# Fitting a minibinder to a bacterial cytidine deaminase

The site on this bacterial cytidine deaminase posed a problem of mixed chemistry. Leucines and phenylalanines offered greasy surfaces to cover, while nearby glutamates carried charges that needed water or a polar partner. A 63-residue helical minibinder had to accommodate both.

Target sequence: MTGFLPPGGPWGDGFPEALMAQARHARERAYAPYSRFPVGAALLMEDGTVLWGCNVENASYGLTCCAERNAVGHMVLRGLTHPLAVAVAGPPGEPCFPCGACRQVLSEFNPALLVVVERGESLEVVSLEELLPRSFGPRDLESSR

Starting binder: QPPSLRQFEIAFYAFAQIIDNAKKKGSKELKDWKRRFRKLVKRIKEVRGEEAVDDDEVKAILA

Predicted complex (target, then binder):
Amino acid sequence: MTGFLPPGGPWGDGFPEALMAQARHARERAYAPYSRFPVGAALLMEDGTVLWGCNVENASYGLTCCAERNAVGHMVLRGLTHPLAVAVAGPPGEPCFPCGACRQVLSEFNPALLVVVERGESLEVVSLEELLPRSFGPRDLESSR
Amino acid sequence: QPPSLRQFEIAFYAFAQIIDNAKKKGSKELKDWKRRFRKLVKRIKEVRGEEAVDDDEVKAILA
Repeated sequence: MTGFLPPGGPWGDGFPEALMAQARHARERAYAPYSRFPVGAALLMEDGTVLWGCNVENASYGLTCCAERNAVGHMVLRGLTHPLAVAVAGPPGEPCFPCGACRQVLSEFNPALLVVVERGESLEVVSLEELLPRSFGPRDLESSR
Repeated sequence: QPPSLRQFEIAFYAFAQIIDNAKKKGSKELKDWKRRFRKLVKRIKEVRGEEAVDDDEVKAILA
């Protein structure tokens, strides 16, 4: 595989671009009639499997399920627990980072998880550990194991 | 069905990035990440053949 992920070609690909393309497709499936803000997530597993999630809104906002959490549900249903990366696609070009709750859910399985978001016409790759600690303050600390 | 070549490529380079991050941070998990990466490489070779993986690149990532 000398050209595993060829640099800068017409396919626009590295692992971040390929994973984000999956997240964008998942976004097309979202149920977001209230916010008009569809979100898709693509969760890359250690074995190469990619699992999708999309947000599912509810008129009762507390019942809304985020894309990342739905992707984790699919992961666990498939018997997989070793994610490597998640791409999150929100409004085109805008970074859509996991919120604090989703960050905690993802961190349960891989605190070093790579997070891929859009930034303009580029992608940004950061680890969950770097996204830290915009947490909910003491409550986030209390929910730690 | 086995992962496609594209899926393996994505996982390969995601592992490479995680290992690089772990090296830079002096993570105690680095040894485990390297072990899991070697498992992926073995799987790629089993499914797609020995020529599907550049051994020099693997050595550089594991260094």

All structures and changes in binding came from computation, not from experiment. Each trial edited the binder, starting from the current lead, and was judged against that lead.

## The second helix and target E46

Trial 1 made F12->E/R36->H, and by the model the variant was far less likely to bind. Binder F12 had rested against target F4, and binder R36 had formed a salt bridge with target E46. No reliable bound structure emerged. Putting charge beside an aromatic ring and replacing arginine with a shorter, mostly neutral side chain were both plausible costs.

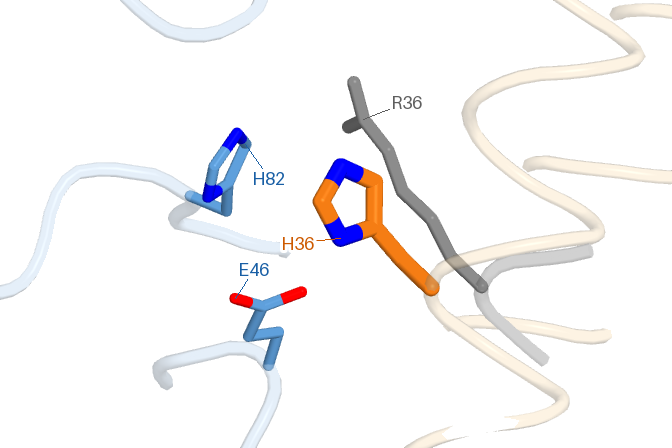
R36->H beside target E46 and H82, with the old side chain gray, the new one orange and target residues blue. Only one of the repeated predictions is pictured each time, with dashes for its possible hydrogen bonds; a bond that most other predictions lack is treated as absent in the text.

Trial 2, R6->H/R36->Y, also made predicted binding far less likely. Binder R6 had only grazed target D13, G14 and A18, and the model could not place the variant with confidence. Tyrosine could not replace the charge of binder R36, so the lost salt bridge was a shared suspect, although neither trial isolated it.

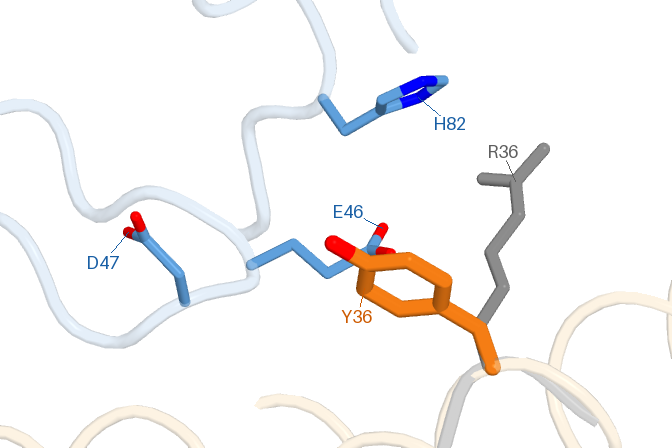
R36->Y, laid onto the earlier design's pose, near target E46, D47 and H82.

With L40->Y in trial 3, the design was less likely to bind, by the model. Leucine had brushed target E46, whereas tyrosine lay against target D47. Crowding an acidic loop with a bulky ring may have cost more than the contact returned.

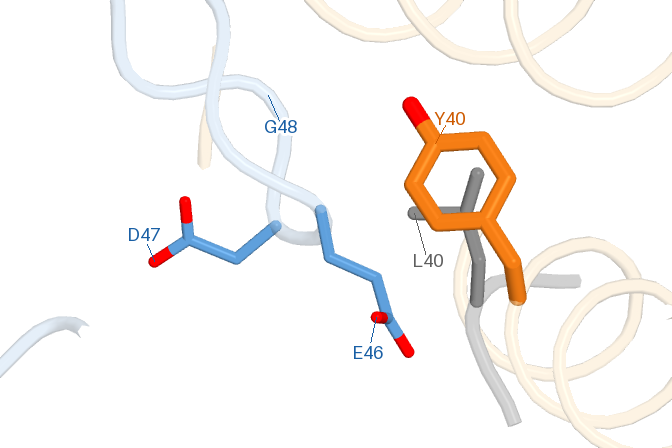
L40->Y near target E46, D47 and G48.

## The first helix and its hydrophobic surroundings

Trial 4 introduced A11->R/I18->V, and the modelled chance of binding fell sharply. Binder A11 had sat close to target L44, M45, E46, G48 and L84, while binder I18 had covered target L84 and L114. No dependable arrangement was found. Arginine may not have fitted the alanine's space, and valine offered less hydrophobic surface.

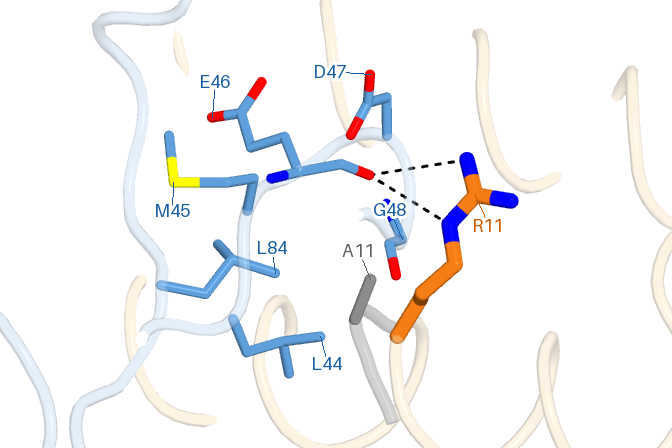
A11->R among target L44, M45, E46, D47, G48 and L84.

N21->E, in trial 5, left the predicted likelihood of binding about the same and was not kept. Both side chains merely skimmed target L114 and S127, so the added charge had no evident partner. Binder Q7 also lost its packing on target G48, without apparent cost.

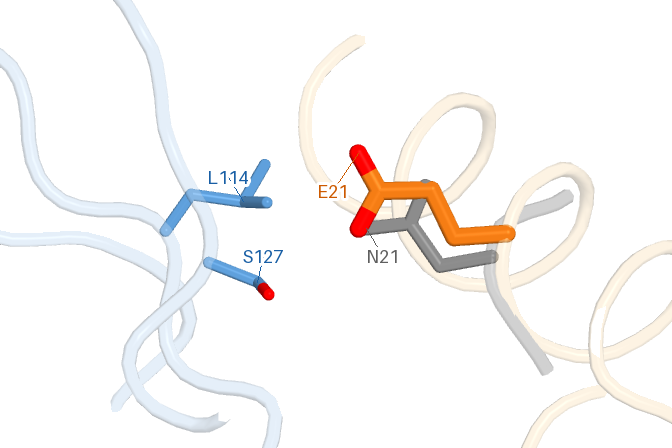
N21->E beside target L114 and S127.

Trial 6 tested A14->I alone, which the model rated far less likely to bind. The alanine had nestled against target F15 and L84, and the variant had no trustworthy docked structure. A larger, branched side chain probably held the helix away from a surface that a methyl group already reached.

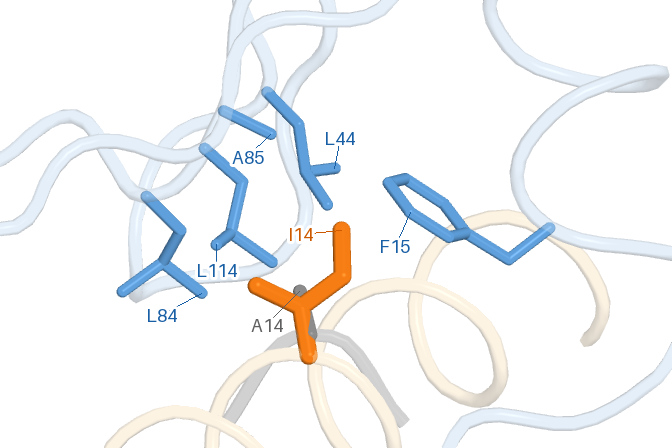
A14->I among target F15, L44, L84, A85 and L114.

Trial 7 made L5->I, giving a design more likely to bind, by the model. Leucine had made no lasting contact, but isoleucine packed against target F4 in the N-terminal loop. The two side chains are isomers, so shape presumably mattered more than greasiness. This variant became the current lead.

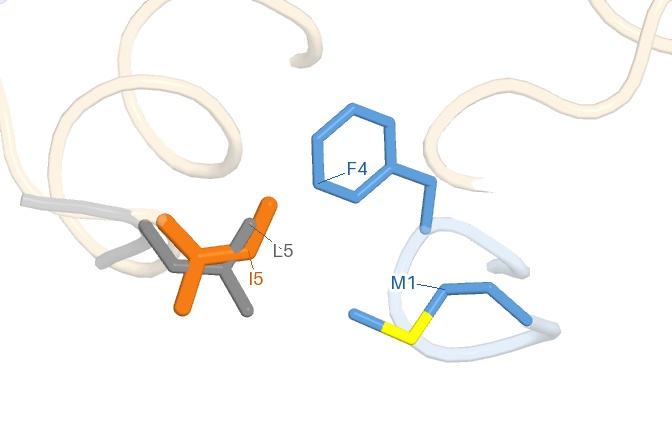
L5->I near target M1 and F4.

After A16->F/L40->I in trial 8, binding was predicted to be much less likely. Binder A16 had lain against target W11, and binder L40 had lightly touched target E46. The model settled on no convincing complex. Phenylalanine may have collided with the tryptophan, though isoleucine's weaker preference for helices could also have contributed.

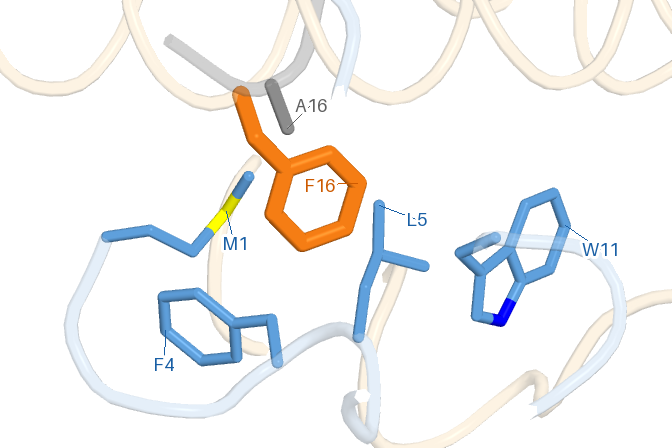
A16->F near target M1, F4, L5 and W11.

## Around target L84, N110 and L114

In trial 9, W33->N lowered the modelled likelihood of binding. The tryptophan had spread over target N110 and A112, whereas asparagine only just reached target H82. Binder R36 also lost its packing on target E46 and exchanged a hydrogen bond to target H82 for packing. The broad ring seemed both to cover the target and to steady its neighbor.

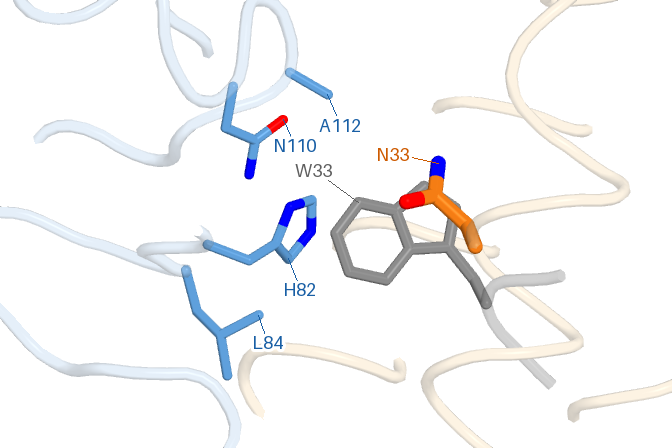
W33->N near target H82, L84, N110 and A112.

Trial 10 combined Q17->Y/A52->V, and the model found the result more likely to bind. Glutamine had packed against target L114, while tyrosine extended to target F15 and V125 as well. Valine turned a glancing contact with target F4 into close packing. Elsewhere, binder K25 gained a hydrogen bond to target S127, binder W33 packed on target L84, and binder R36 lost its hydrogen bond to target H82. Either edit could have helped by covering nonpolar surface, and both entered the current lead.

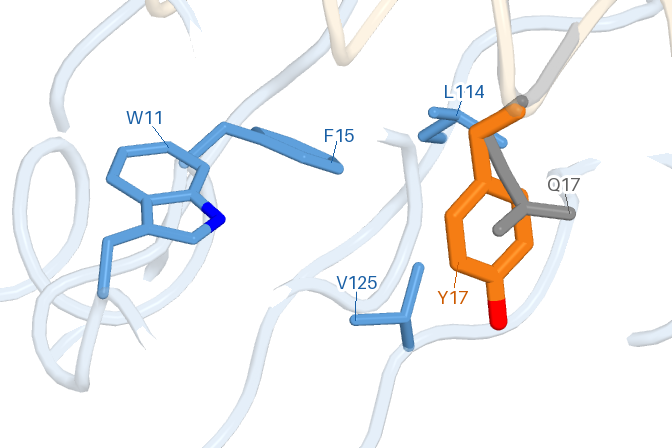
Q17->Y among target W11, F15, L114 and V125.

The pair W33->T/D54->N in trial 11 was less likely to bind, by the model. Threonine gave up the tryptophan's contacts with target L84 and N110, and binder residue 54 loosened from target M1. Binder Y13 left target F15, while binder K25 lost its links to target S127 and E129. The result echoed trial 9, suggesting that a small polar residue could not replace the ring.

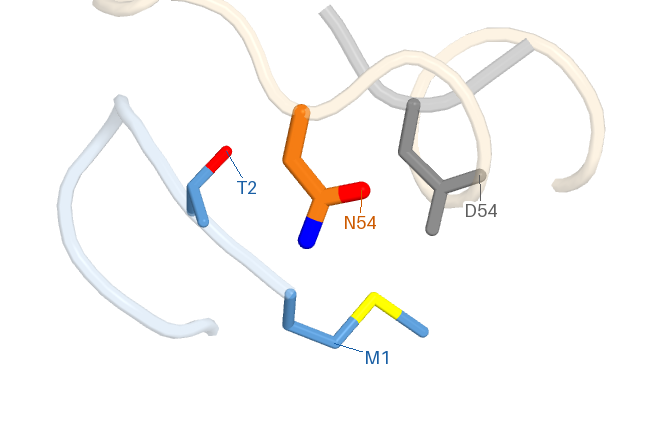
D54->N beside target M1 and T2.

## The acidic loop at target E46 and D47

Trial 12, K39->R, made no appreciable difference to predicted binding, and the current lead stayed. Lysine had no persistent contact, and arginine only brushed target E46. With the charge unchanged and no new salt bridge, there was apparently little to gain.

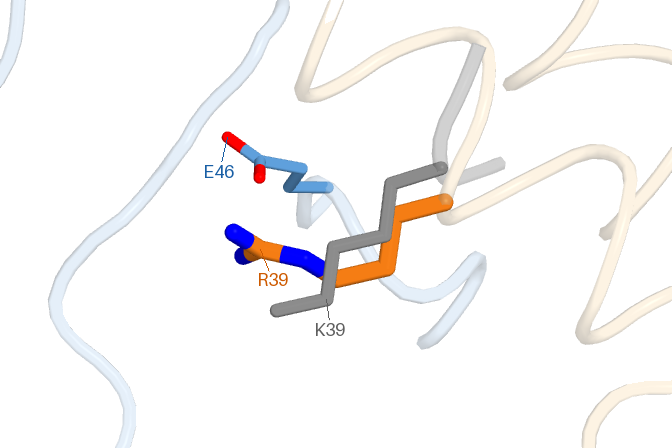
K39->R near target E46.

For R36->K/L40->F in trial 13, the model judged binding less likely. Lysine kept the positive charge but lost the salt bridge to target E46, and phenylalanine packed against that glutamate. The binder shifted: its A11 met target L44, but its E9 left target F4, and its Y13 and K25 lost hydrogen bonds to the target L5 backbone and S127, respectively. Charge alone appeared insufficient to hold the bridge, although the new ring may have forced the movement.

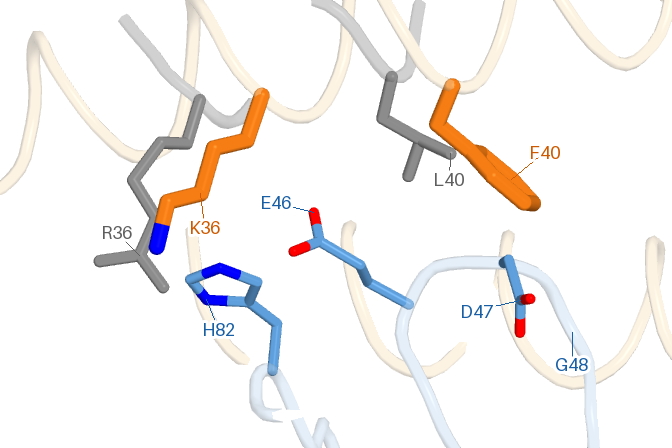
R36->K/L40->F near target E46, D47, G48 and H82.

## Along the first helix and the binder's loop

Trial 14 brought I10->M/D54->N, which raised the predicted likelihood of binding. Isoleucine had contacted target F15 and L44, and methionine added target A18 and L19, plausibly because its long, flexible chain reached farther into the hydrophobic patch. Binder residue 54 traded packing on target M1 for a faint contact with target G3, and binder K25 lost its hydrogen bond to target S127. D54->N had also appeared in the unfavorable trial 11, making methionine the likelier contributor, though it was never tested alone. Both edits joined the current lead.

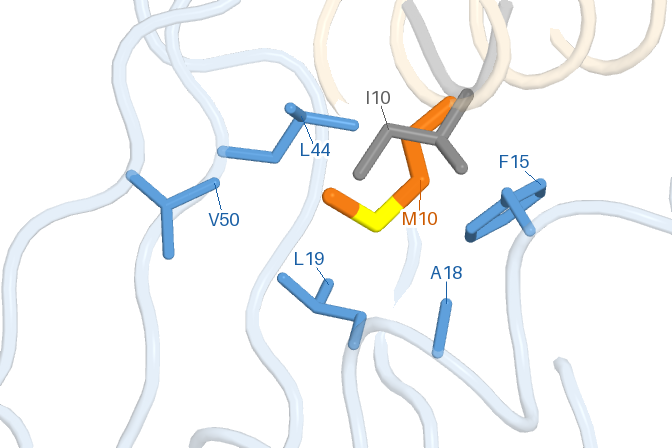
I10->M among target F15, A18, L19, L44 and V50.

Trial 15 applied I18->A/V52->Y, and the variant was far less likely to bind, by the model. Alanine kept target L114 but lost target L84, and tyrosine failed to keep valine's contact with target F4. Binder K25 switched its salt bridge from target E129 to E130. New packing of binder Q7 and Y13 on target G48 and G12, respectively, apparently could not offset the lost hydrophobic contacts.

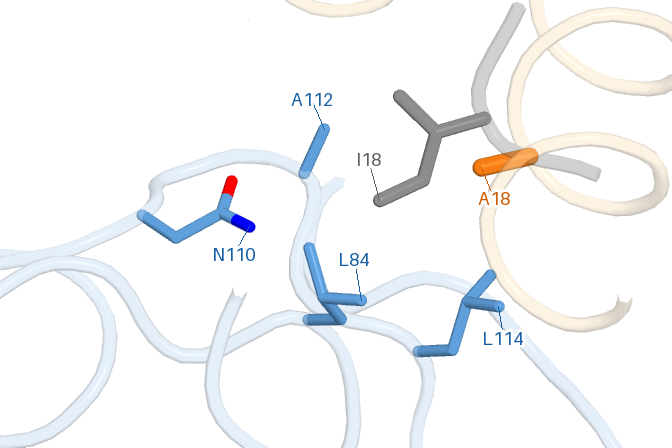
I18->A near target L84, N110, A112 and L114.

With Q7->K/K25->H in trial 16, modelled binding became less likely. Lysine lay more closely against target G48 and V50 than glutamine had, but histidine lost the salt bridge to target E129 and only grazed target E130. Binder Y13 also lost its packing on target F4 and its hydrogen bond to the target L5 backbone. These losses probably outweighed the added packing.

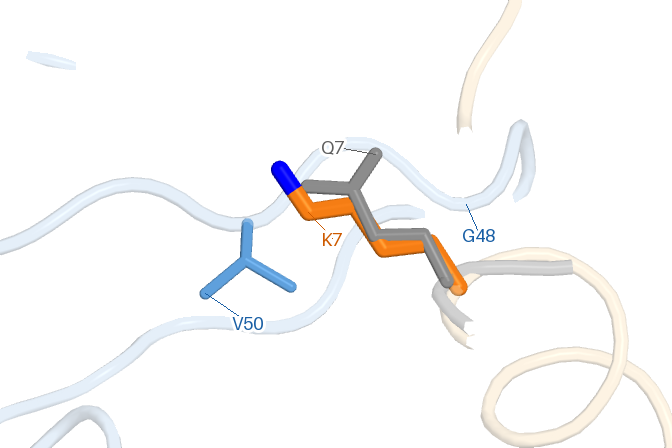
Q7->K beside target G48 and V50.

## The assembled interface

The best design came from trial 14 and carried L5->I/I10->M/Q17->Y/A52->V/D54->N. By the model, it was far more likely to bind than the starting binder, and its interface was confidently predicted. Binder I5 no longer showed clear packing on target F4, leaving its lasting role uncertain.

Final binder: QPPSIRQFEMAFYAFAYIIDNAKKKGSKELKDWKRRFRKLVKRIKEVRGEEVVNDDEVKAILA

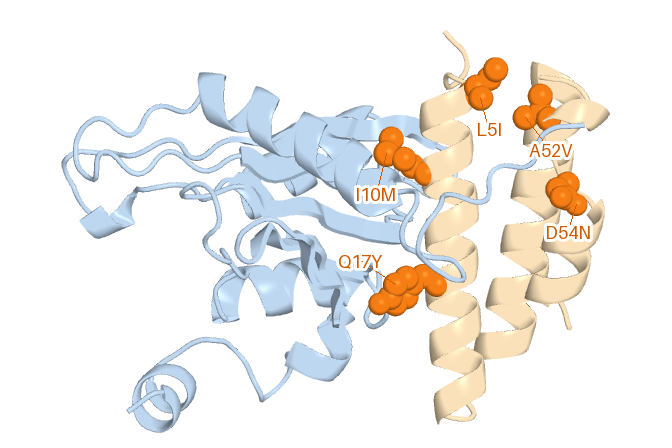
The final complex, with the target pale blue, the binder pale orange and side chains that differ from the start as orange spheres.

The predictions favored a first helix fitted closely to the target's hydrophobic residues. On the binder, that meant flexible M10 reaching target F15, A18, L19 and L44, small A14 against target F15 and L84, aromatic Y17 over target F15, L114 and V125, and full-sized I18 on target L84 and L114. Binder F12, Y13 and V52 covered target F4, with Y13 also hydrogen bonding to that loop's backbone.

Around this core, the model preferred a broad ring at binder position 33, arginine at 36 for target E46, and lysine at 25 for target E129. It disfavored enlarging binder A14, shrinking W33 and placing tyrosine at 40. Paired edits also argued, less conclusively, against bulk at binder positions 11, 16 and 52, a ring at 40, trimming I18, or giving up either salt bridge.